# Design review: a minibinder for a Lokiarchaeota GRAM domain protein

This site posed a problem of mixed chemistry. The target, a GRAM domain-containing protein from Candidatus Lokiarchaeota archaeon, presented aromatic and aliphatic side chains alongside asparagines, arginines and lysines. An 80-residue helical minibinder had to cover the greasy parts while accommodating the polar groups between them. All structures and binding outcomes here were predicted by computation, with no affinity measurements behind them.

Target sequence: MVKLFGKKIRRILEKFNEGDIILVSKWANFFGQKSKGSKQVRGNGVLVLTKEELFFQMFLPKRILKVSINDIIDVKKESHHLRKTKYIDLLKVEFIIENGEEDSVAWWVKKLEDWITKIDVLIK

Starting binder: SPEAEEAEDEEPEEMFMGIMAGQVLIYQNGLGGAQREIAREVIEVWEALIARVAKRDQELAEELEIFKEIFLDDLERLEQ

In silico complex, binder last:
Amino acid sequence: MVKLFGKKIRRILEKFNEGDIILVSKWANFFGQKSKGSKQVRGNGVLVLTKEELFFQMFLPKRILKVSINDIIDVKKESHHLRKTKYIDLLKVEFIIENGEEDSVAWWVKKLEDWITKIDVLIK
Amino acid sequence: SPEAEEAEDEEPEEMFMGIMAGQVLIYQNGLGGAQREIAREVIEVWEALIARVAKRDQELAEELEIFKEIFLDDLERLEQ
Repeated sequence: MVKLFGKKIRRILEKFNEGDIILVSKWANFFGQKSKGSKQVRGNGVLVLTKEELFFQMFLPKRILKVSINDIIDVKKESHHLRKTKYIDLLKVEFIIENGEEDSVAWWVKKLEDWITKIDVLIK
Repeated sequence: SPEAEEAEDEEPEEMFMGIMAGQVLIYQNGLGGAQREIAREVIEVWEALIARVAKRDQELAEELEIFKEIFLDDLERLEQ
């Protein structure tokens, strides 16, 4: 078994009490945040769901995104076309930012339906 | 040996760090002259990394293949 970034992932997860974690994706791929515009770096990081927040930390550059569960207004699957006939499904989360405007963020995650189900339960 | 596993696979980790660094430059700057050579090099490292990982962890190699395909799609978008 290959352990890419095992120490870095462990260090990130140490920010949380294990009992508070509902879901973890150790290799989420960040597709962008609508409010951040067009020149965004896509990349891998750790996505964590707790009852309080959806937390993402990118490996490089080190960036942290936190979305309070109370600010999430919808979660859905978004089909994304890659080159040729290839498609992937993304986790899309819609939320309210501090100024009251709507924002959205998307990731590729393993076990996407689990993420959608668990977030949906928390926001209803 | 157990210590080799605990130290993580340094060469694949270094390859992935190089990939991420190269991709950051391309996402931030687009595909101007120098960035096209960086993009070619990133793709070569992706292919080498996936091949090495596939020998020991096929599930991770399949995930890495997805990440490479995302980058290839982004390169096509950036060409426009």

Each candidate carried one or two swaps in the binder and was compared with the baseline, the best design up to that point.

## 1. F67Q and I70L

After F67Q and I70L, both in helix 3, the modelled interface was plausibly less stable. F67 had lain against target W27, N29, N44 and W108. Glutamine kept the W108 contact and hydrogen-bonded to both asparagines and the W27 backbone, while L70 added target L82 and W108 to the contacts of I70. The new bonds may not have repaid the loss of an aromatic face, though neither swap was tested alone.

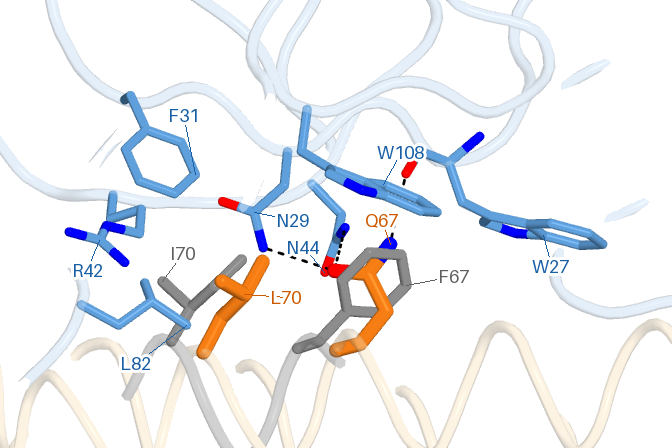
F67Q and I70L near target W27, N29, F31, N44 and W108, with old side chains in gray, new ones in orange and target residues in blue. These views use one predicted model apiece and draw its polar contacts as dashes; some don't hold up in repeat predictions, and the text doesn't count them.

## 2. E10R and F16M

For E10R with F16M, in helix 1, the predicted binding call was an improvement, and both entered the baseline. Position 10 had no steady target contact in either form. M16 retained the phenylalanine's packing against target F5 and W27 but left N44. A flexible side chain may have fitted better between those rings, although an indirect effect of the charge reversal could not be excluded.

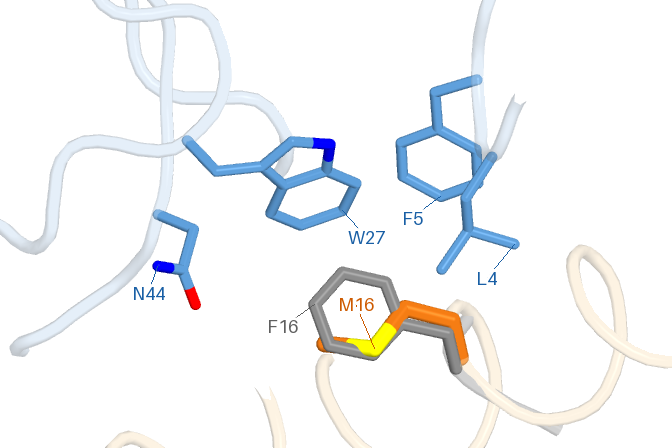
F16M beside target L4, F5, W27 and N44.

## 3. D73N

The D73N swap in helix 3 was predicted to be neutral for binding, so the baseline stood. Like aspartate, asparagine rested against target L82 and R83 and hydrogen-bonded to the R83 backbone. The negative charge appeared dispensable despite the neighbouring arginine.

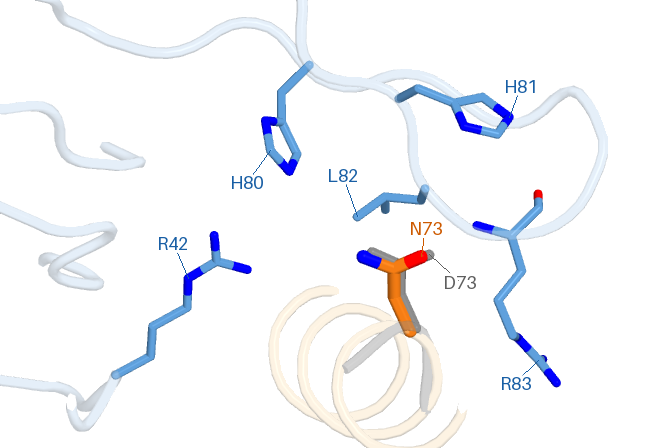
D73N beside target L82 and R83.

## 4. I70D

Candidate I70D behaved in the model as a severely compromised binder. Isoleucine had packed against target N29, F31 and I88. Aspartate still touched F31, hydrogen-bonded to N29 and formed a salt bridge with target R42, but lost I88. Stripping water from a carboxylate in this partly greasy patch probably cost more than those polar contacts returned.

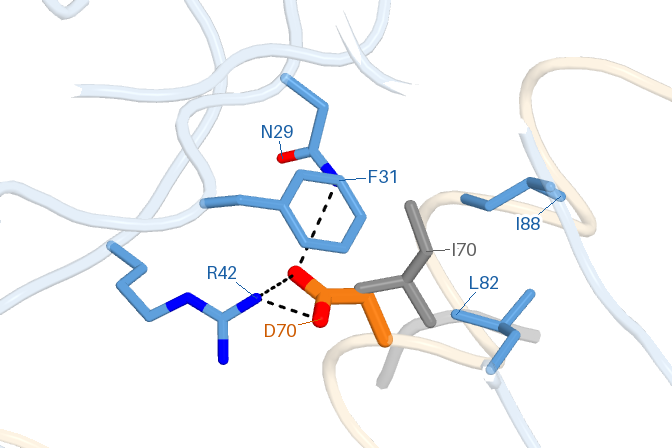
I70D among target N29, F31, R42 and I88.

## 5. E13L and I70L

With E13L and I70L, predicted binding got much worse. In helix 1, E13 had touched target L4 and F5 and hydrogen-bonded to the F5 backbone, whereas leucine kept only L4. L70 lost target I88. The binder also shifted on the target, pulling its M16 off W27 and its M20 off F5 and F59. The damage was therefore widespread and could not be assigned to one swap.

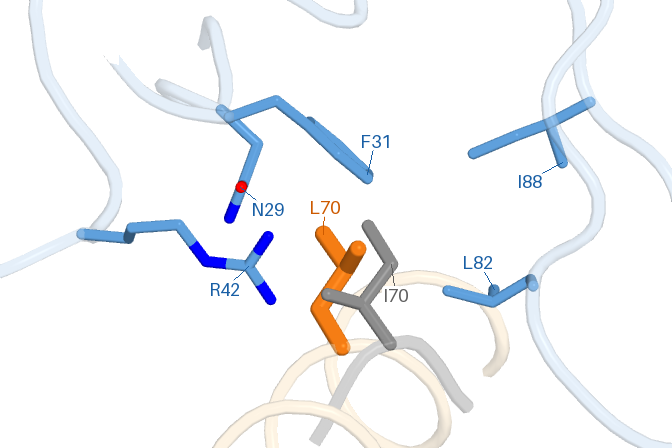
I70L among target N29, F31 and I88.

## 6. E5Y and I66Y

The predicted consequence of E5Y and I66Y was weakened binding. Position 5 made no steady contact before or after. In helix 3, Y66 kept the isoleucine's contact with target W108 and also reached I88, while binder L60 traded target V2 for W27. The bulkier ring may have disturbed how the helix sat, but the contacts offered no clear explanation.

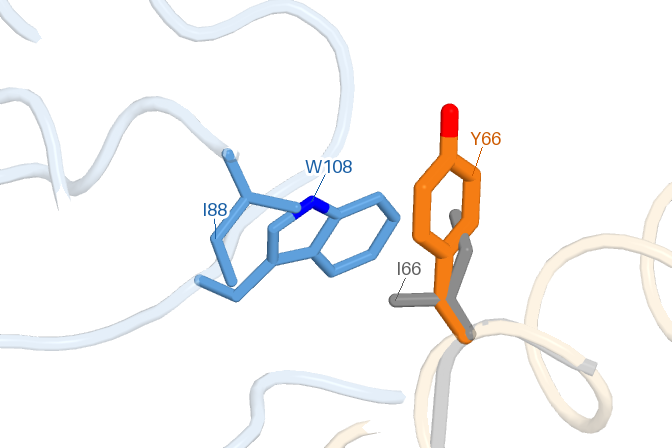
I66Y beside target I88 and W108.

## 7. E13Y

After E13Y, the modelled interface was plausibly as stable as before, and the swap was not kept. Tyrosine gave up target L4 and the hydrogen bond to the F5 backbone, packing instead against F5 and K8. Binder E8 meanwhile touched target F5 and bonded to the backbone of G6 and K7, which may have compensated.

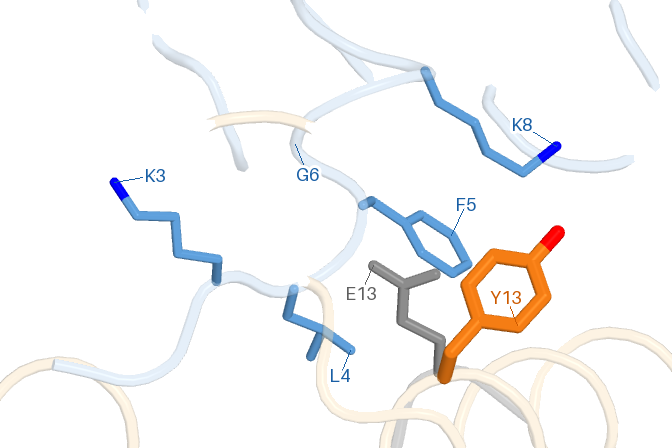
E13Y near target L4, F5 and K8.

## 8. P12A

For P12A, the computed binding call improved, and alanine joined the baseline. Both residues only grazed target L4, so the gains lay elsewhere. Binder D9 now touched target V2 and hydrogen-bonded to the K3 backbone, and binder R56 bonded to the backbone of target M1. Removing proline, which lacks a backbone NH, plausibly let helix 1 settle against the target's N-terminal segment.

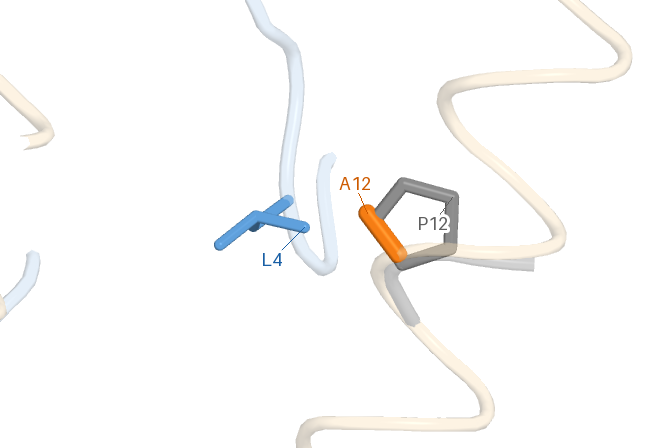
P12A beside target L4.

## 9. R10E and M20Q

The R10E and M20Q swaps together were predicted to hurt binding. Position 10, restored to glutamate, still had no steady contact. M20 in helix 1 had nestled among target F5, F59 and L60. Glutamine stayed on L60 and hydrogen-bonded to the backbone of target R42 and L60, but left both phenylalanines. Lost hydrophobic packing was a likely cause, though the reversal at position 10 may have contributed.

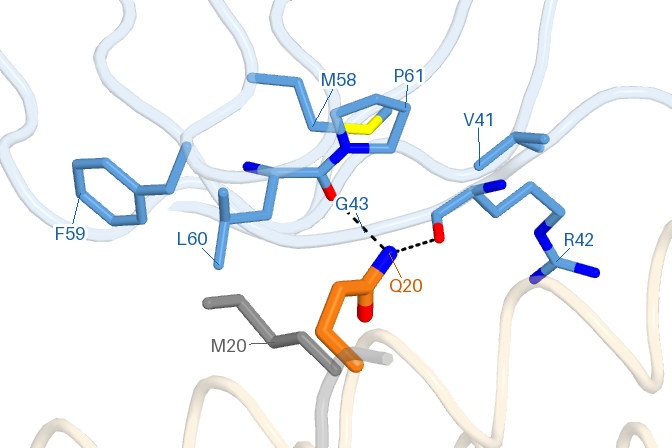
M20Q near target R42, F59 and L60.

## 10. F67T and I70M

The candidate with F67T and I70M behaved as a far poorer binder in the prediction. Threonine hydrogen-bonded to target N29 and N44 but reached neither W27 nor W108. Methionine kept target F31 and touched R42, leaving N29 and I88. As in candidate 1, bonds to the asparagines did not rescue a design lacking F67 and I70, suggesting that nonpolar fit mattered more here.

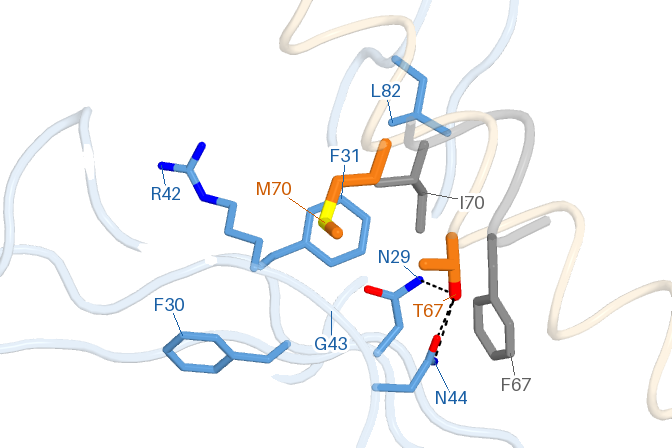
F67T and I70M near target N29, F31, R42 and N44.

## 11. W46Y and L60F

With W46Y and L60F, predicted binding got better, and both were carried forward. Position 46 in helix 2 had no steady target contact either way. F60 in helix 3 preserved the leucine's packing against target V2 and L4 and extended it to W27. Binder M16 also gained target L4, and binder E63 gained W108. Fuller coverage of this hydrophobic patch was the likelier explanation, although L60F was not isolated.

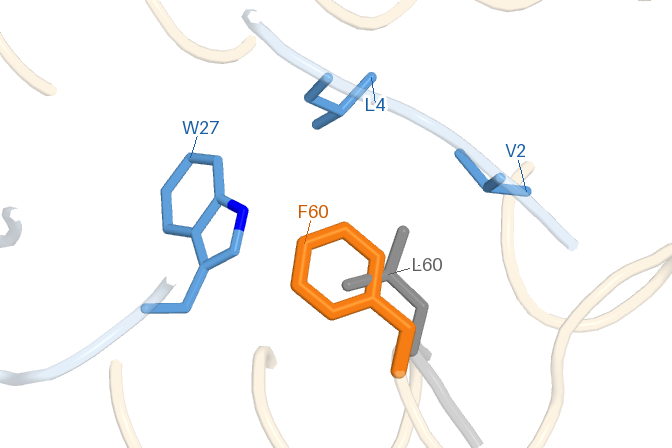
L60F against target V2, L4 and W27.

## 12. E13Y and M20N

The expected consequence of E13Y and M20N was greatly weakened binding. Y13 still lay against target F5 but lost the backbone hydrogen bond. N20 held only target L60, abandoning F5 and F59, and the bonds from binder D9 and R56 to the target's N-terminal backbone disappeared. Since E13Y had been tolerated on an earlier baseline, suspicion fell mainly on the short, polar residue at position 20.

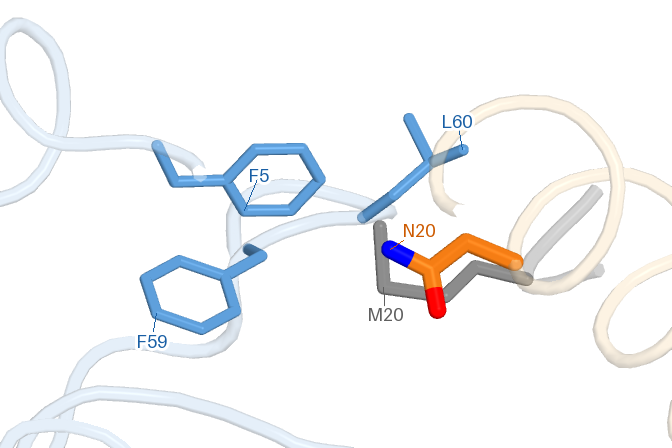
M20N beside target F5, F59 and L60.

## 13. Y27W

After Y27W in helix 1, the predicted interface was plausibly about as stable, leaving the baseline unchanged. Tryptophan lay against target V41 and R42, as tyrosine had. An unfavourable approach of binder R77 to target R42 disappeared, but so did the packing of binder D74 on that arginine. The larger ring brought no evident net benefit.

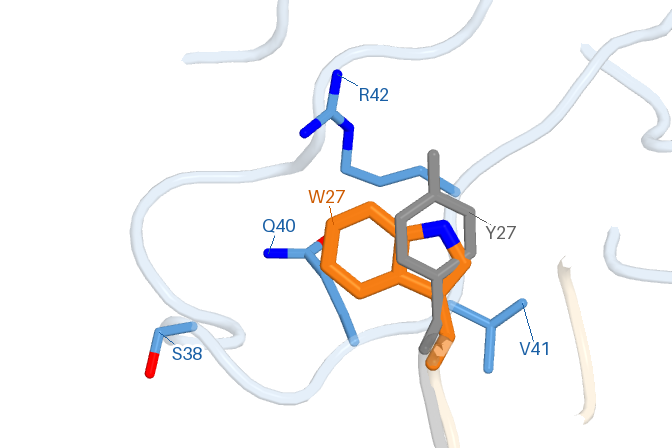
Y27W against target V41 and R42.

## 14. M17P and E69L

For M17P with E69L, the predicted binding call was much weaker. P17 still touched target F5, as methionine had, but proline probably strained helix 1, where binder D9 and E13 lost contacts. In helix 3, E69 had formed salt bridges with target R83 and K86. Leucine could form neither and merely brushed those residues and L82. Either swap could have accounted for the decline.

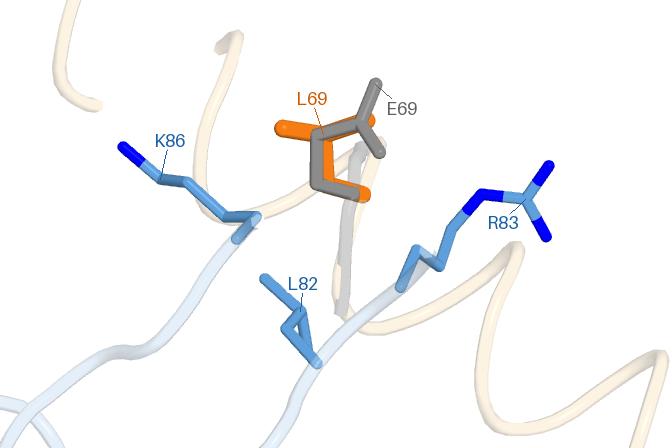
E69L near target L82, R83 and K86.

## 15. A12L and E69D

The A12L and E69D pair was computed to be neutral for binding and was set aside. L12 only skimmed target V2 and L4, adding little over alanine. The shorter D69 lost the salt bridge to target R83 but kept the one to K86. One ion pair may have sufficed at this edge.

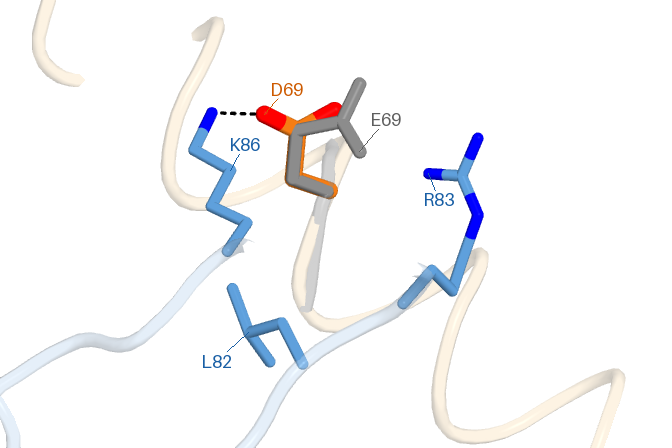
E69D near target R83 and K86.

## 16. D73S

Candidate D73S behaved in the model as a binder equivalent to the baseline, which was retained. Serine still touched target L82 and R83, and hydrogen-bonded to the backbone of L82 instead of R83. This again suggested that position 73 needed no charge.

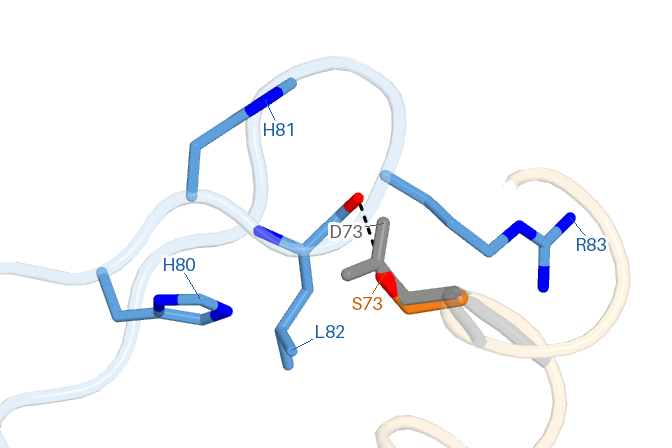
D73S beside target L82 and R83.

## 17. V24L and F60Y

With V24L and F60Y, predicted binding got worse. In helix 1, L24 added target V41 and P61 to the valine's contact with target L60. Y60 kept the packing against target V2, L4 and W27 and gained a hydrogen bond to W27. These added contacts did not explain the result. Crowding at 24 or a hydroxyl in greasy surroundings at 60 were both possible.

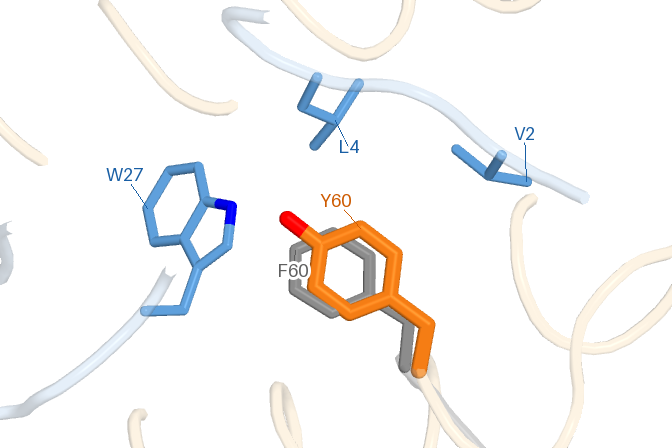
F60Y against target V2, L4 and W27.

## 18. E63W

The predicted consequence of E63W in helix 3 was preserved binding, and the swap was not adopted. Glutamate had touched target W108 and formed a salt bridge with K110. Tryptophan packed against both and reached target W27. The extra packing appeared roughly to offset the lost ion pair.

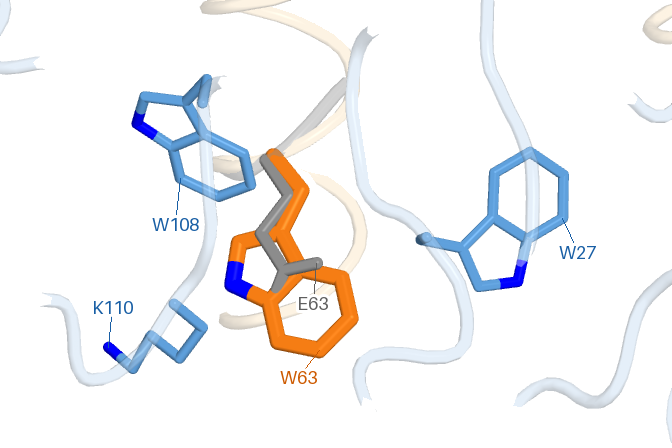
E63W among target W27, W108 and K110.

## 19. D73Y

After D73Y, the modelled interface was plausibly no more or less stable, so aspartate stayed. Tyrosine remained against target L82 and R83 and lost the R83 backbone bond, but packed against and hydrogen-bonded to target H80. Position 73 thus seemed tolerant of size as well as loss of charge.

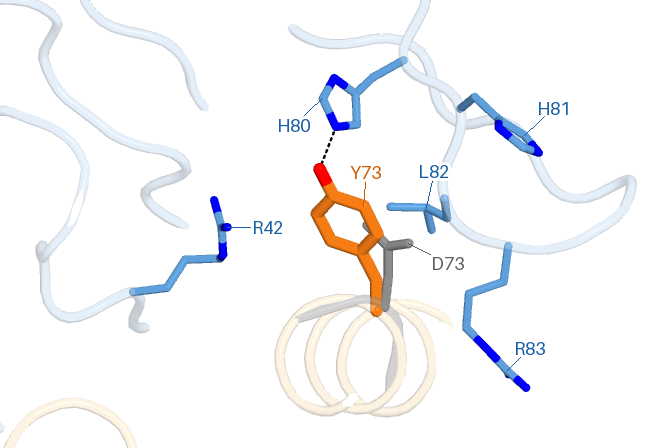
D73Y near target H80, L82 and R83.

## The resulting design

The best design was candidate 11, which carried E10R, P12A, F16M, W46Y and L60F. It was predicted to bind far better than the starting design, and its interface was modelled with confidence.

Final binder: SPEAEEAEDREAEEMMMGIMAGQVLIYQNGLGGAQREIAREVIEVYEALIARVAKRDQEFAEELEIFKEIFLDDLERLEQ

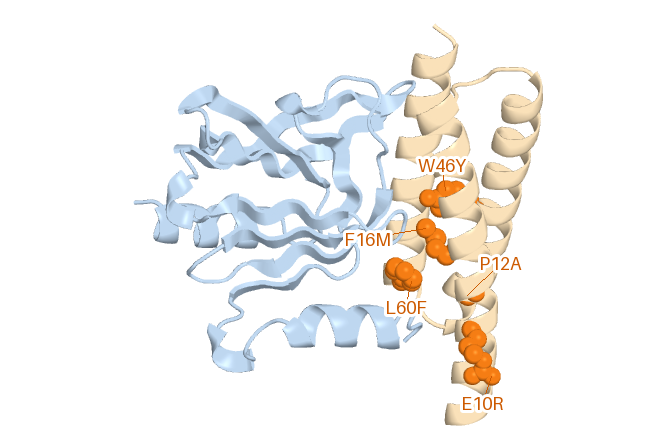
The final complex, with the target in pale blue, the binder in pale orange and side chains that differ from the start as orange spheres.

## What this target wants from a binder

The predictions favored a hydrophobic centre supplied by helices 1 and 3. Binder M16 and F60 covered target L4 and W27, and binder M20 sat among target F5, F59 and L60. Binder F67 spanned target W27, N29, N44 and W108, while binder I70 met target N29, F31 and I88. These positions appeared to suit well-fitted nonpolar side chains: methionine at 16 and 20, an aromatic ring at 60 and 67, and isoleucine at 70. Much of this evidence came from paired swaps, and only position 70 was probed alone.

The predictions also favored a proline-free stretch of helix 1 beside the target's N-terminus, with alanine at 12 and backbone hydrogen bonds from binder D9 and R56. At the rim, an acidic residue at 69 facing target K86 seemed worth keeping. Binder positions 13, 27, 63 and 73 accepted aromatic replacements without predicted gain, and 73 also accepted small neutral ones.

The main thing to avoid was trading central packing for polar contacts. Every candidate with a polar or charged swap at 20, 67 or 70 was predicted to bind more weakly, even when it made new hydrogen bonds. Added bulk at 24 or 66 and a hydroxyl at 60 also warranted caution, since each appeared only in a pair that lowered predicted binding.